# A minibinder on the helices and strands of an archaeal KH domain

A phenylalanine projects from a helix of the target, an archaeal KRR1 small subunit processome component second KH domain-containing protein. The starting design, a 64-residue minibinder, surrounds it with aliphatic side chains and extends onto the neighbouring strands.

Target sequence: MTEIVRIPHERISALRGDGDATLQMLERKLKCSMDVSDEGDVELEGEPVDEFFGKSVIRAIGRGFEPHIALKLLKDDYGFHLIDLRDYASKPDAMTRIKGRVIGEKGKARQIVEQEGECNLAIWGHTVGVIGRLETLDIATTAVFKLIEGQPHPAVFMYLEKNRRRREQDEKGMGMWVQKKPLKEPKKAKE

Starting binder: DDREAVELLAELYELYERLERSGSPEDRELAPRVLEAIKAMEDSPRTRFYVVRRGADLIFRAAR

Predicted complex (target, then binder):
């Protein structure tokens, strides 16, 4: 029995596209058949791993990502972080202000975070979604939290620039300095 | 967010069971990897984990 992924009713048209063209493309890419109800319930049927990642793609579309961006989650080492703004704003006015800080004037703040943090953002409803490679996802997510907290835009952009420079220096230094140990992994799952 | 961690853990338990019972040898080979992730999440409840693809494999990484 497959799980059902619920998306907002307002996002069904983005999922289906014109004449279900997007839905059919998603079924091919996800290797899953999809049944979409009028209420926004999406049922995926496919191999277990395909359903698992397919649900992530559908959630991303439901939280405002365009389908071709959400499909990046099928690429190697891509992750998705969803921030619930209701944890930081209890009133509609505060929610609007927080979303405005993340977007910035004419979308400039969002654009800079995406460029310097090497990620994609979606600000939709009560959430900010972040899609990116694992090595940069935590940095990009931290930048979004700094914006939510109300840090000045220049300070957040400096944080991102410093981390981008560090990544570029580490890549160059990685070629000249061999790291013998793998990156730290989750603590042992075995007993 | 605790809600997201609880949902991911439930999805990993379901995934583990389906992989373990699969007729596909490739799926059954992945089942131990998913079990390792489940135990790591249970041992570190305040740590955020990401589950990502790498070819035919699954990678489980703690957030930094």
């Amino acid at each position: 029995m497959t799980e059902i992924v619920r998306i907002p009713h307002e996002r069904i048209s983005a999922l289906r596209g014109d004449g279900d063209a997007t839905l059919q493309m998603l079924e091919r890419k996800l290797k899953c058949s999809m049944d979409v109800s009028d209420e926004g319930d999406v049922e995926l049927e496919g191999e277990p791993v395909d359903e698992f990642f397919g649900k992530s793609v559908i959630r991303a579309i439901g939280r405002g990502f365009e389908p071709h961006i959400a499909l990046k989650l099928l690429k190697d080492d891509y992750g998705f972080h969803l921030i619930d703004l209701r944890d930081y704003a209890s009133k509609p006015d505060a929610m609007t202000r927080i979303k405005g800080r993340v977007i910035g004037e004419k979308g400039k703040a969002r654009q800079i975070v995406e460029q310097e943090g090497e990620c994609n953002l979606a600000i939709w409803g009560h959430t900010v979604g972040v899609i990116g490679r694992l090595e940069t996802l935590d940095i990009a997510t931290t930048a979004v939290f700094k914006l939510i907290e109300g840090q000045p835009h220049p300070a957040v952009f400096m944080y991102l620039e410093k981390n981008r420079r560090r990544r570029e220096q580490d890549e160059k230094g990685m070629g000249m300095w061999v790291q013998k140990k793998p990156l730290k992994e989750p603590k042992k799952a075995k007993e | 967010d605790d809600r997201e961690a609880v949902e991911l853990l439930a999805e990993l338990y379901e995934l583990y069971e389906r992989l373990e019972r699969s007729g596909s040898p490739e799926d059954r080979e992945l089942a131990p990897r998913v079990l390792e992730a489940i135990k790591a999440m249970e041992d570190s409840p305040r740590t955020r984990f990401y589950v990502v693809r790498r070819g035919a494999d699954l990678i489980f990484r703690a957030a930094r």

All structures and changes in binding described here are computed, and none has been measured. Each step makes replacements in the best binder so far, called the reference, and is judged against it.

## The edges of the site

For A40D with R54K, the model expects binding to fall. Binder position 40, in the second helix, has no stable target contact either way. On the first strand, R54 forms a salt bridge with target D77, whereas lysine rests against target D76. Binder R61 takes up the bridge, but binder Y50 loses its hydrogen bond to target H81. These rearrangements may explain the decline, though neither replacement is isolated.

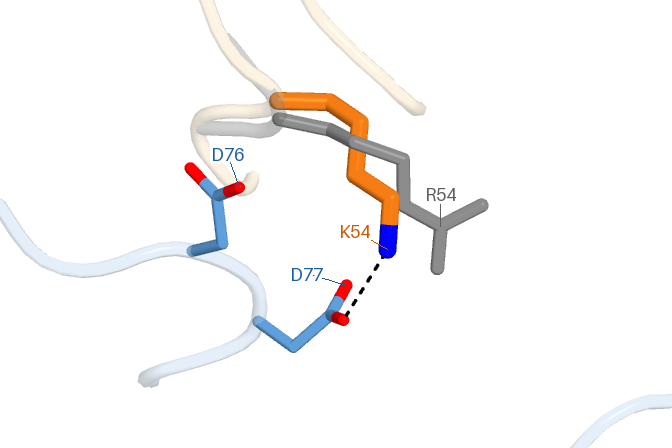
R54K beside target D76 and D77, with the old side chain gray, the new one orange and target residues blue. Dashes in these pictures mark polar contacts in a single prediction; the text counts only contacts that most of the models share.

Adding D1G and R18N should leave binding about the same. Glycine removes a negative charge near target D87, which now pairs with binder R3. In the first helix, asparagine 18 still touches target P48 but lacks arginine's salt bridge to target E51 and hydrogen bond to the target G46 backbone. Gain and loss may cancel, and the reference stays.

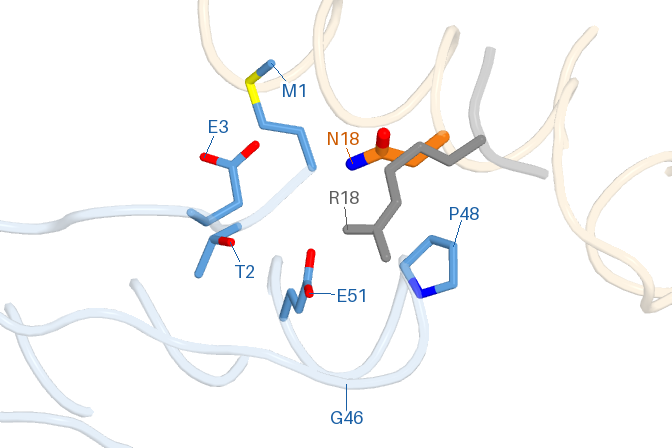
R18N with target M1, T2, E3, G46, P48 and E51.

## The strands and first helix

Carrying F49H and R64N, the binder is probably far weaker than the reference. Binder F49 has no lasting target contact, while the terminal R64 makes a backbone hydrogen bond to target D138. The variant cannot be placed reliably, so its contacts are unknown. A polar histidine might unsettle the first strand's packing.

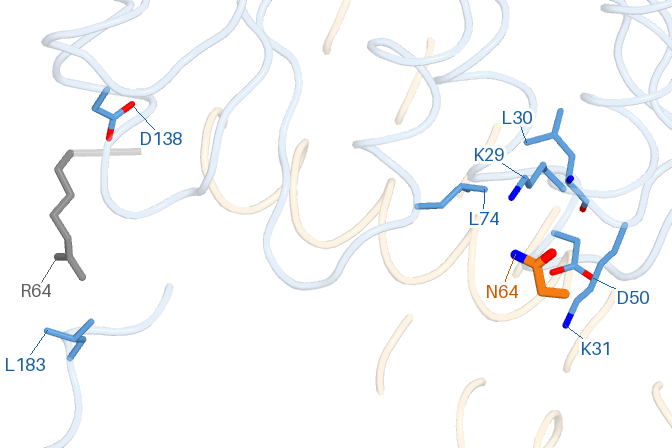
R64N, laid onto the earlier pose, with target residues including D138 and L183.

The I59L variant is predicted to be a much worse binder than the reference. I59, on the binder's second strand, makes no persistent target contact, yet the variant's binding mode is uncertain. Contacts offer no explanation, although β-branched isoleucine generally suits a strand better than leucine.

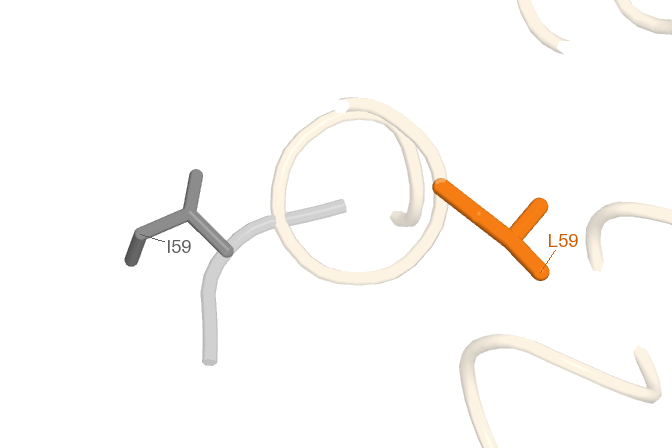
I59L laid onto the earlier pose, with no target residue near enough to draw.

Against the target, L15P performs far worse than the reference in the model. Binder L15 lies against target P48, V49 and F52, and with proline no dependable complex emerges. Proline shortens the hydrophobic side chain and removes a backbone hydrogen-bond donor, probably harming both the contact and the first helix.

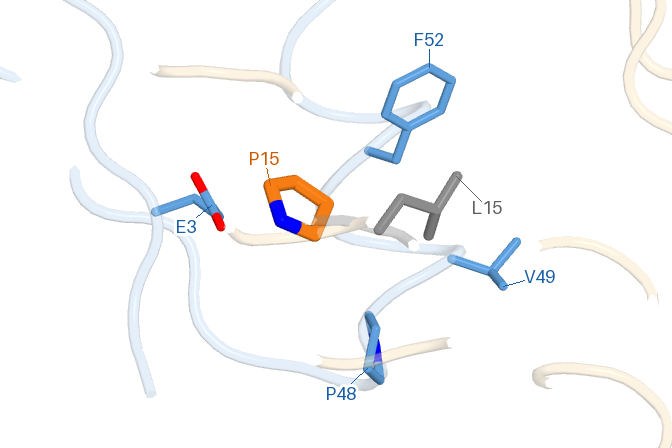
L15P with target E3, P48, V49 and F52.

For R18M with E36R, binding is expected to drop. Methionine 18 touches target M1 and P48 but gives up arginine's polar bonds to target G46 and E51, while binder position 36 stays off the interface. The binder shifts, its R3 reaching target D87 and its Y50 losing the hydrogen bond to target H81. Since the R18N variant tolerates losing the same arginine bonds, that loss is unlikely to be the whole cause.

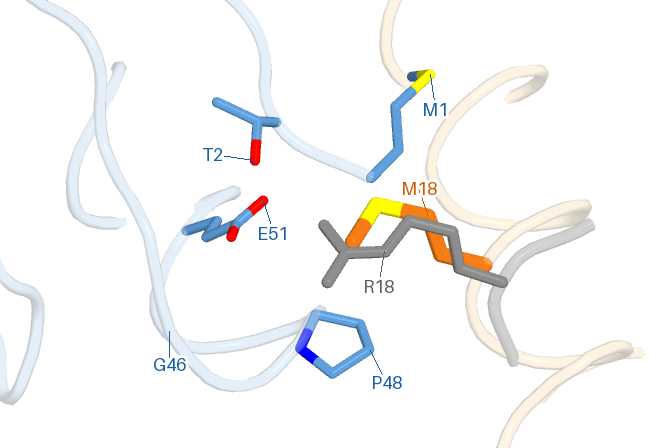
R18M with target M1, T2, G46, P48 and E51.

## The second helix and the charged rim

Adding D43R should make binding tighter. Neither side chain at this second-helix position holds a target contact, but salt bridges appear elsewhere, from binder R3 to target D87 and from binder E7 to target R59. The effect seems indirect, perhaps arising from the binder's less negative charge. This variant becomes the reference.

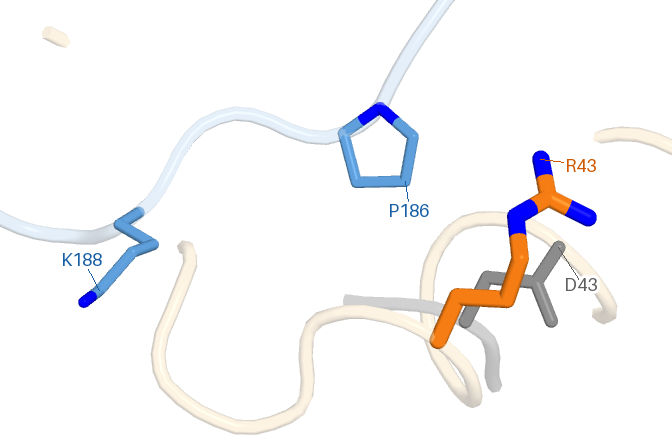
D43R with target P186 and K188.

With E11D and V51W, the binder is probably much weaker than the reference. Aspartate 11 keeps glutamate's contacts with target F52 and R59 and adds a salt bridge to target K55. Tryptophan 51, like valine, meets target F52, but the binder moves and its Y50 again loses the hydrogen bond to target H81. The bulky ring may crowd the site, though the shorter acid could also contribute.

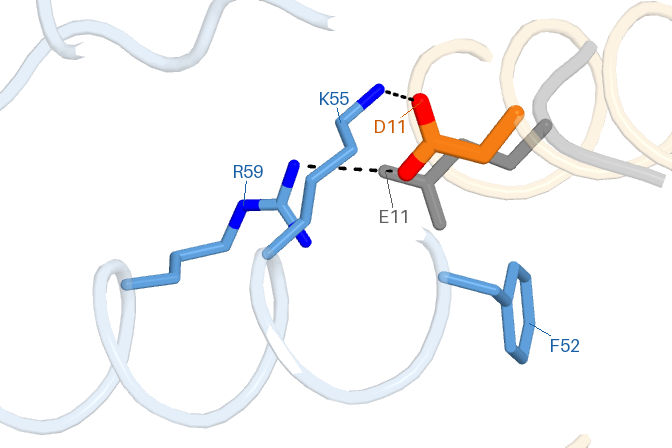
E11D with target F52, K55 and R59.

The variant with E26R and A40V is predicted to be a better binder than the reference. Both positions lie in the second helix, without stable target contacts before or after. The binder settles differently on the target, but the contacts do not explain the gain or assign it to either replacement. Both are carried forward.

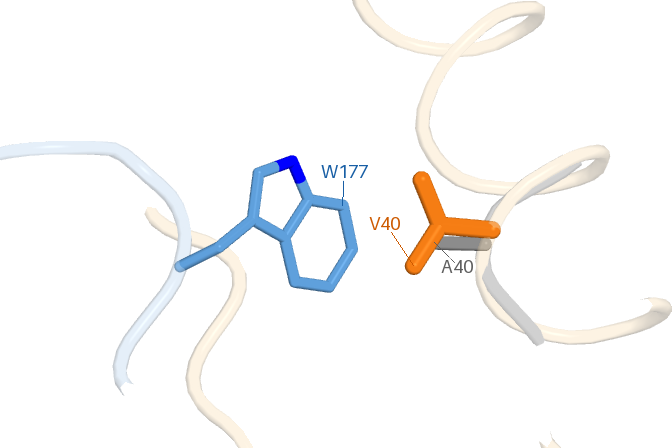
A40V near target W177, with the old binder laid onto the new pose.

In the model, E4D performs worse than the reference. Binder E4, early in the first helix, lies against target L82, which aspartate only grazes. Binder R3 also loses its salt bridge to target D84. With charge unchanged, glutamate's extra methylene appears to provide useful reach.

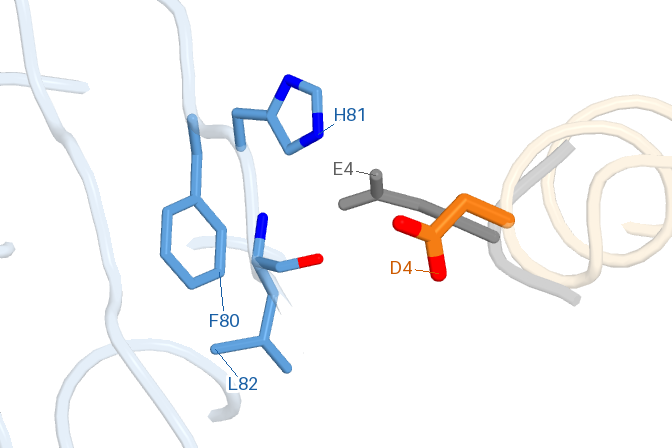
E4D with target F80, H81 and L82.

## Around the target's P48 and F52

For L12A with F60I, the model expects binding to fall sharply. Alanine 12 no longer reaches target F52, and isoleucine 60, on the second strand, loses phenylalanine's contact with target M176. Binder E11 also stops resting on target K55. A new hydrogen bond from binder R53 to the target L74 backbone apparently cannot offset the lost hydrophobic packing.

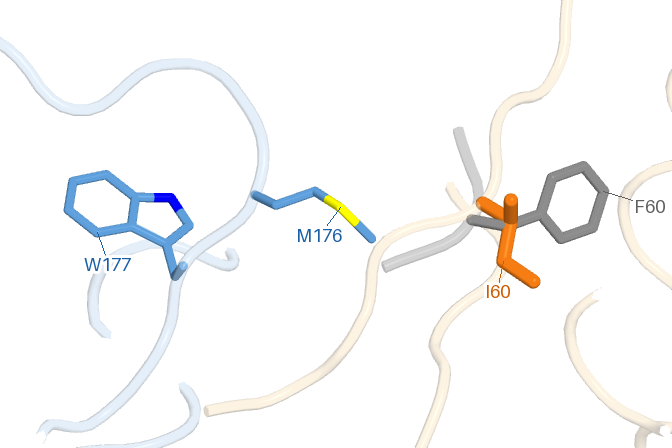
F60I with target M176 and W177.

Adding L15V and R53M should make binding far weaker. In the reference, binder L15 covers target P48, V49 and F52. Binder R53 forms a salt bridge with target D50, lies on target F53 and pairs backbones with target D77. The variant's placement is unreliable, but valine's shorter reach and methionine's lack of charge are both plausible causes.

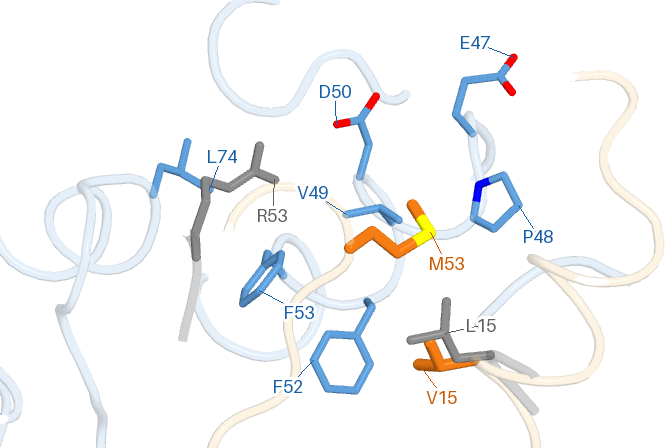
R53M and L15V, laid onto the earlier pose, with target residues including P48, D50, F52 and F53.

Bearing L19F and D27E, the binder is probably much weaker than the reference. Phenylalanine 19 extends leucine's contact with target P48 to V49. Glutamate 27, in the second helix, also reaches target P48 and remains near the like charge of target E47. Binder E11 loses its packing against target K55. The larger side chains may overfill this corner.

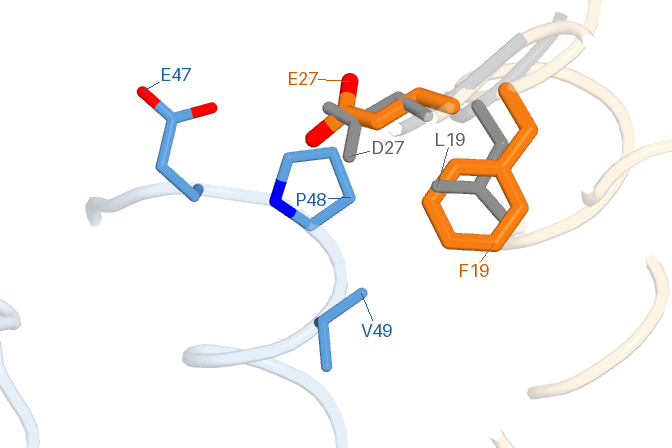
L19F and D27E with target E47, P48 and V49.

The variant with L15E and R33W is computed to be a far worse binder than the reference. Glutamate puts a charge where leucine meets target P48, V49 and F52, and tryptophan replaces a second-helix arginine resting on target M176. No trustworthy arrangement emerges. Burying an acid is a likely cost, although R33W may share responsibility.

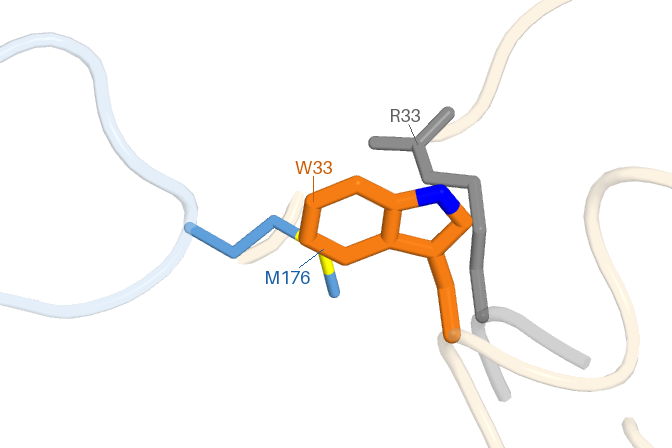
R33W, laid onto the earlier pose, near target M176.

Against the target, R18K with A37I is predicted to perform better than the reference. Lysine 18 gives up arginine's hydrogen bonds to the backbone of target M1 and G46. It keeps the contact with target P48 and the bridge to E51, while resting on M1 and adding a bridge to E3. Binder A37 only brushes target M176, and isoleucine has no stable contact. Pairing lysine with both glutamates may help, though its contribution is not isolated. Both replacements are kept.

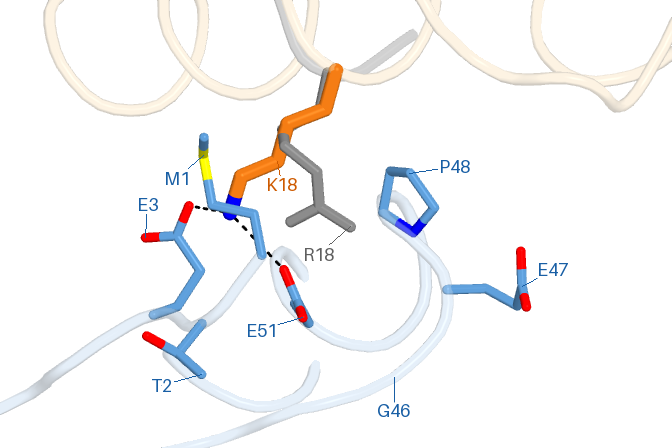
R18K with target residues including M1, E3, P48 and E51.

## The assembled interface

The best design carries R18K, E26R, A37I, A40V and D43R. It has a confidently modelled interface and is predicted to bind far better than the start.

Final binder: DDREAVELLAELYELYEKLERSGSPRDRELAPRVLEIIKVMERSPRTRFYVVRRGADLIFRAAR

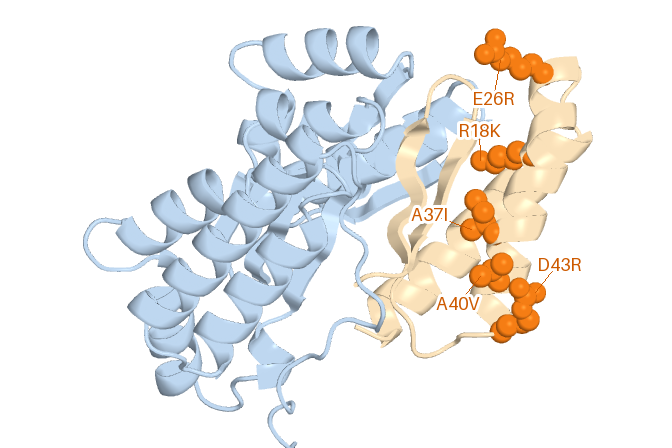
The final complex, with the target pale blue, the binder pale orange and side chains that differ from the start as orange spheres.

The predictions favor a closely fitted aliphatic surface over target P48, V49 and F52, supplied by binder L8, L12, L15, L19 and V51. Leucine at 15 is preferred in every comparison, and variants that shrink or enlarge side chains in this patch fare badly, though mostly alongside another replacement. On the first strand, the favored designs keep binder Y50 hydrogen-bonded to target H81 and D138, R53 against target F53, and R54 paired with target D77.

Around the rim, the predictions favor complementary charges: binder R3 for target D84 and D87, E7 and E11 for target R59, and K18 for target E3 and E51. Binder position 4 needs glutamate's length to reach target L82. Away from the interface, they favor arginine at binder position 43 and retaining I59. They argue against proline or charge at position 15, and against assuming that a conservative replacement, or one without target contacts, is harmless.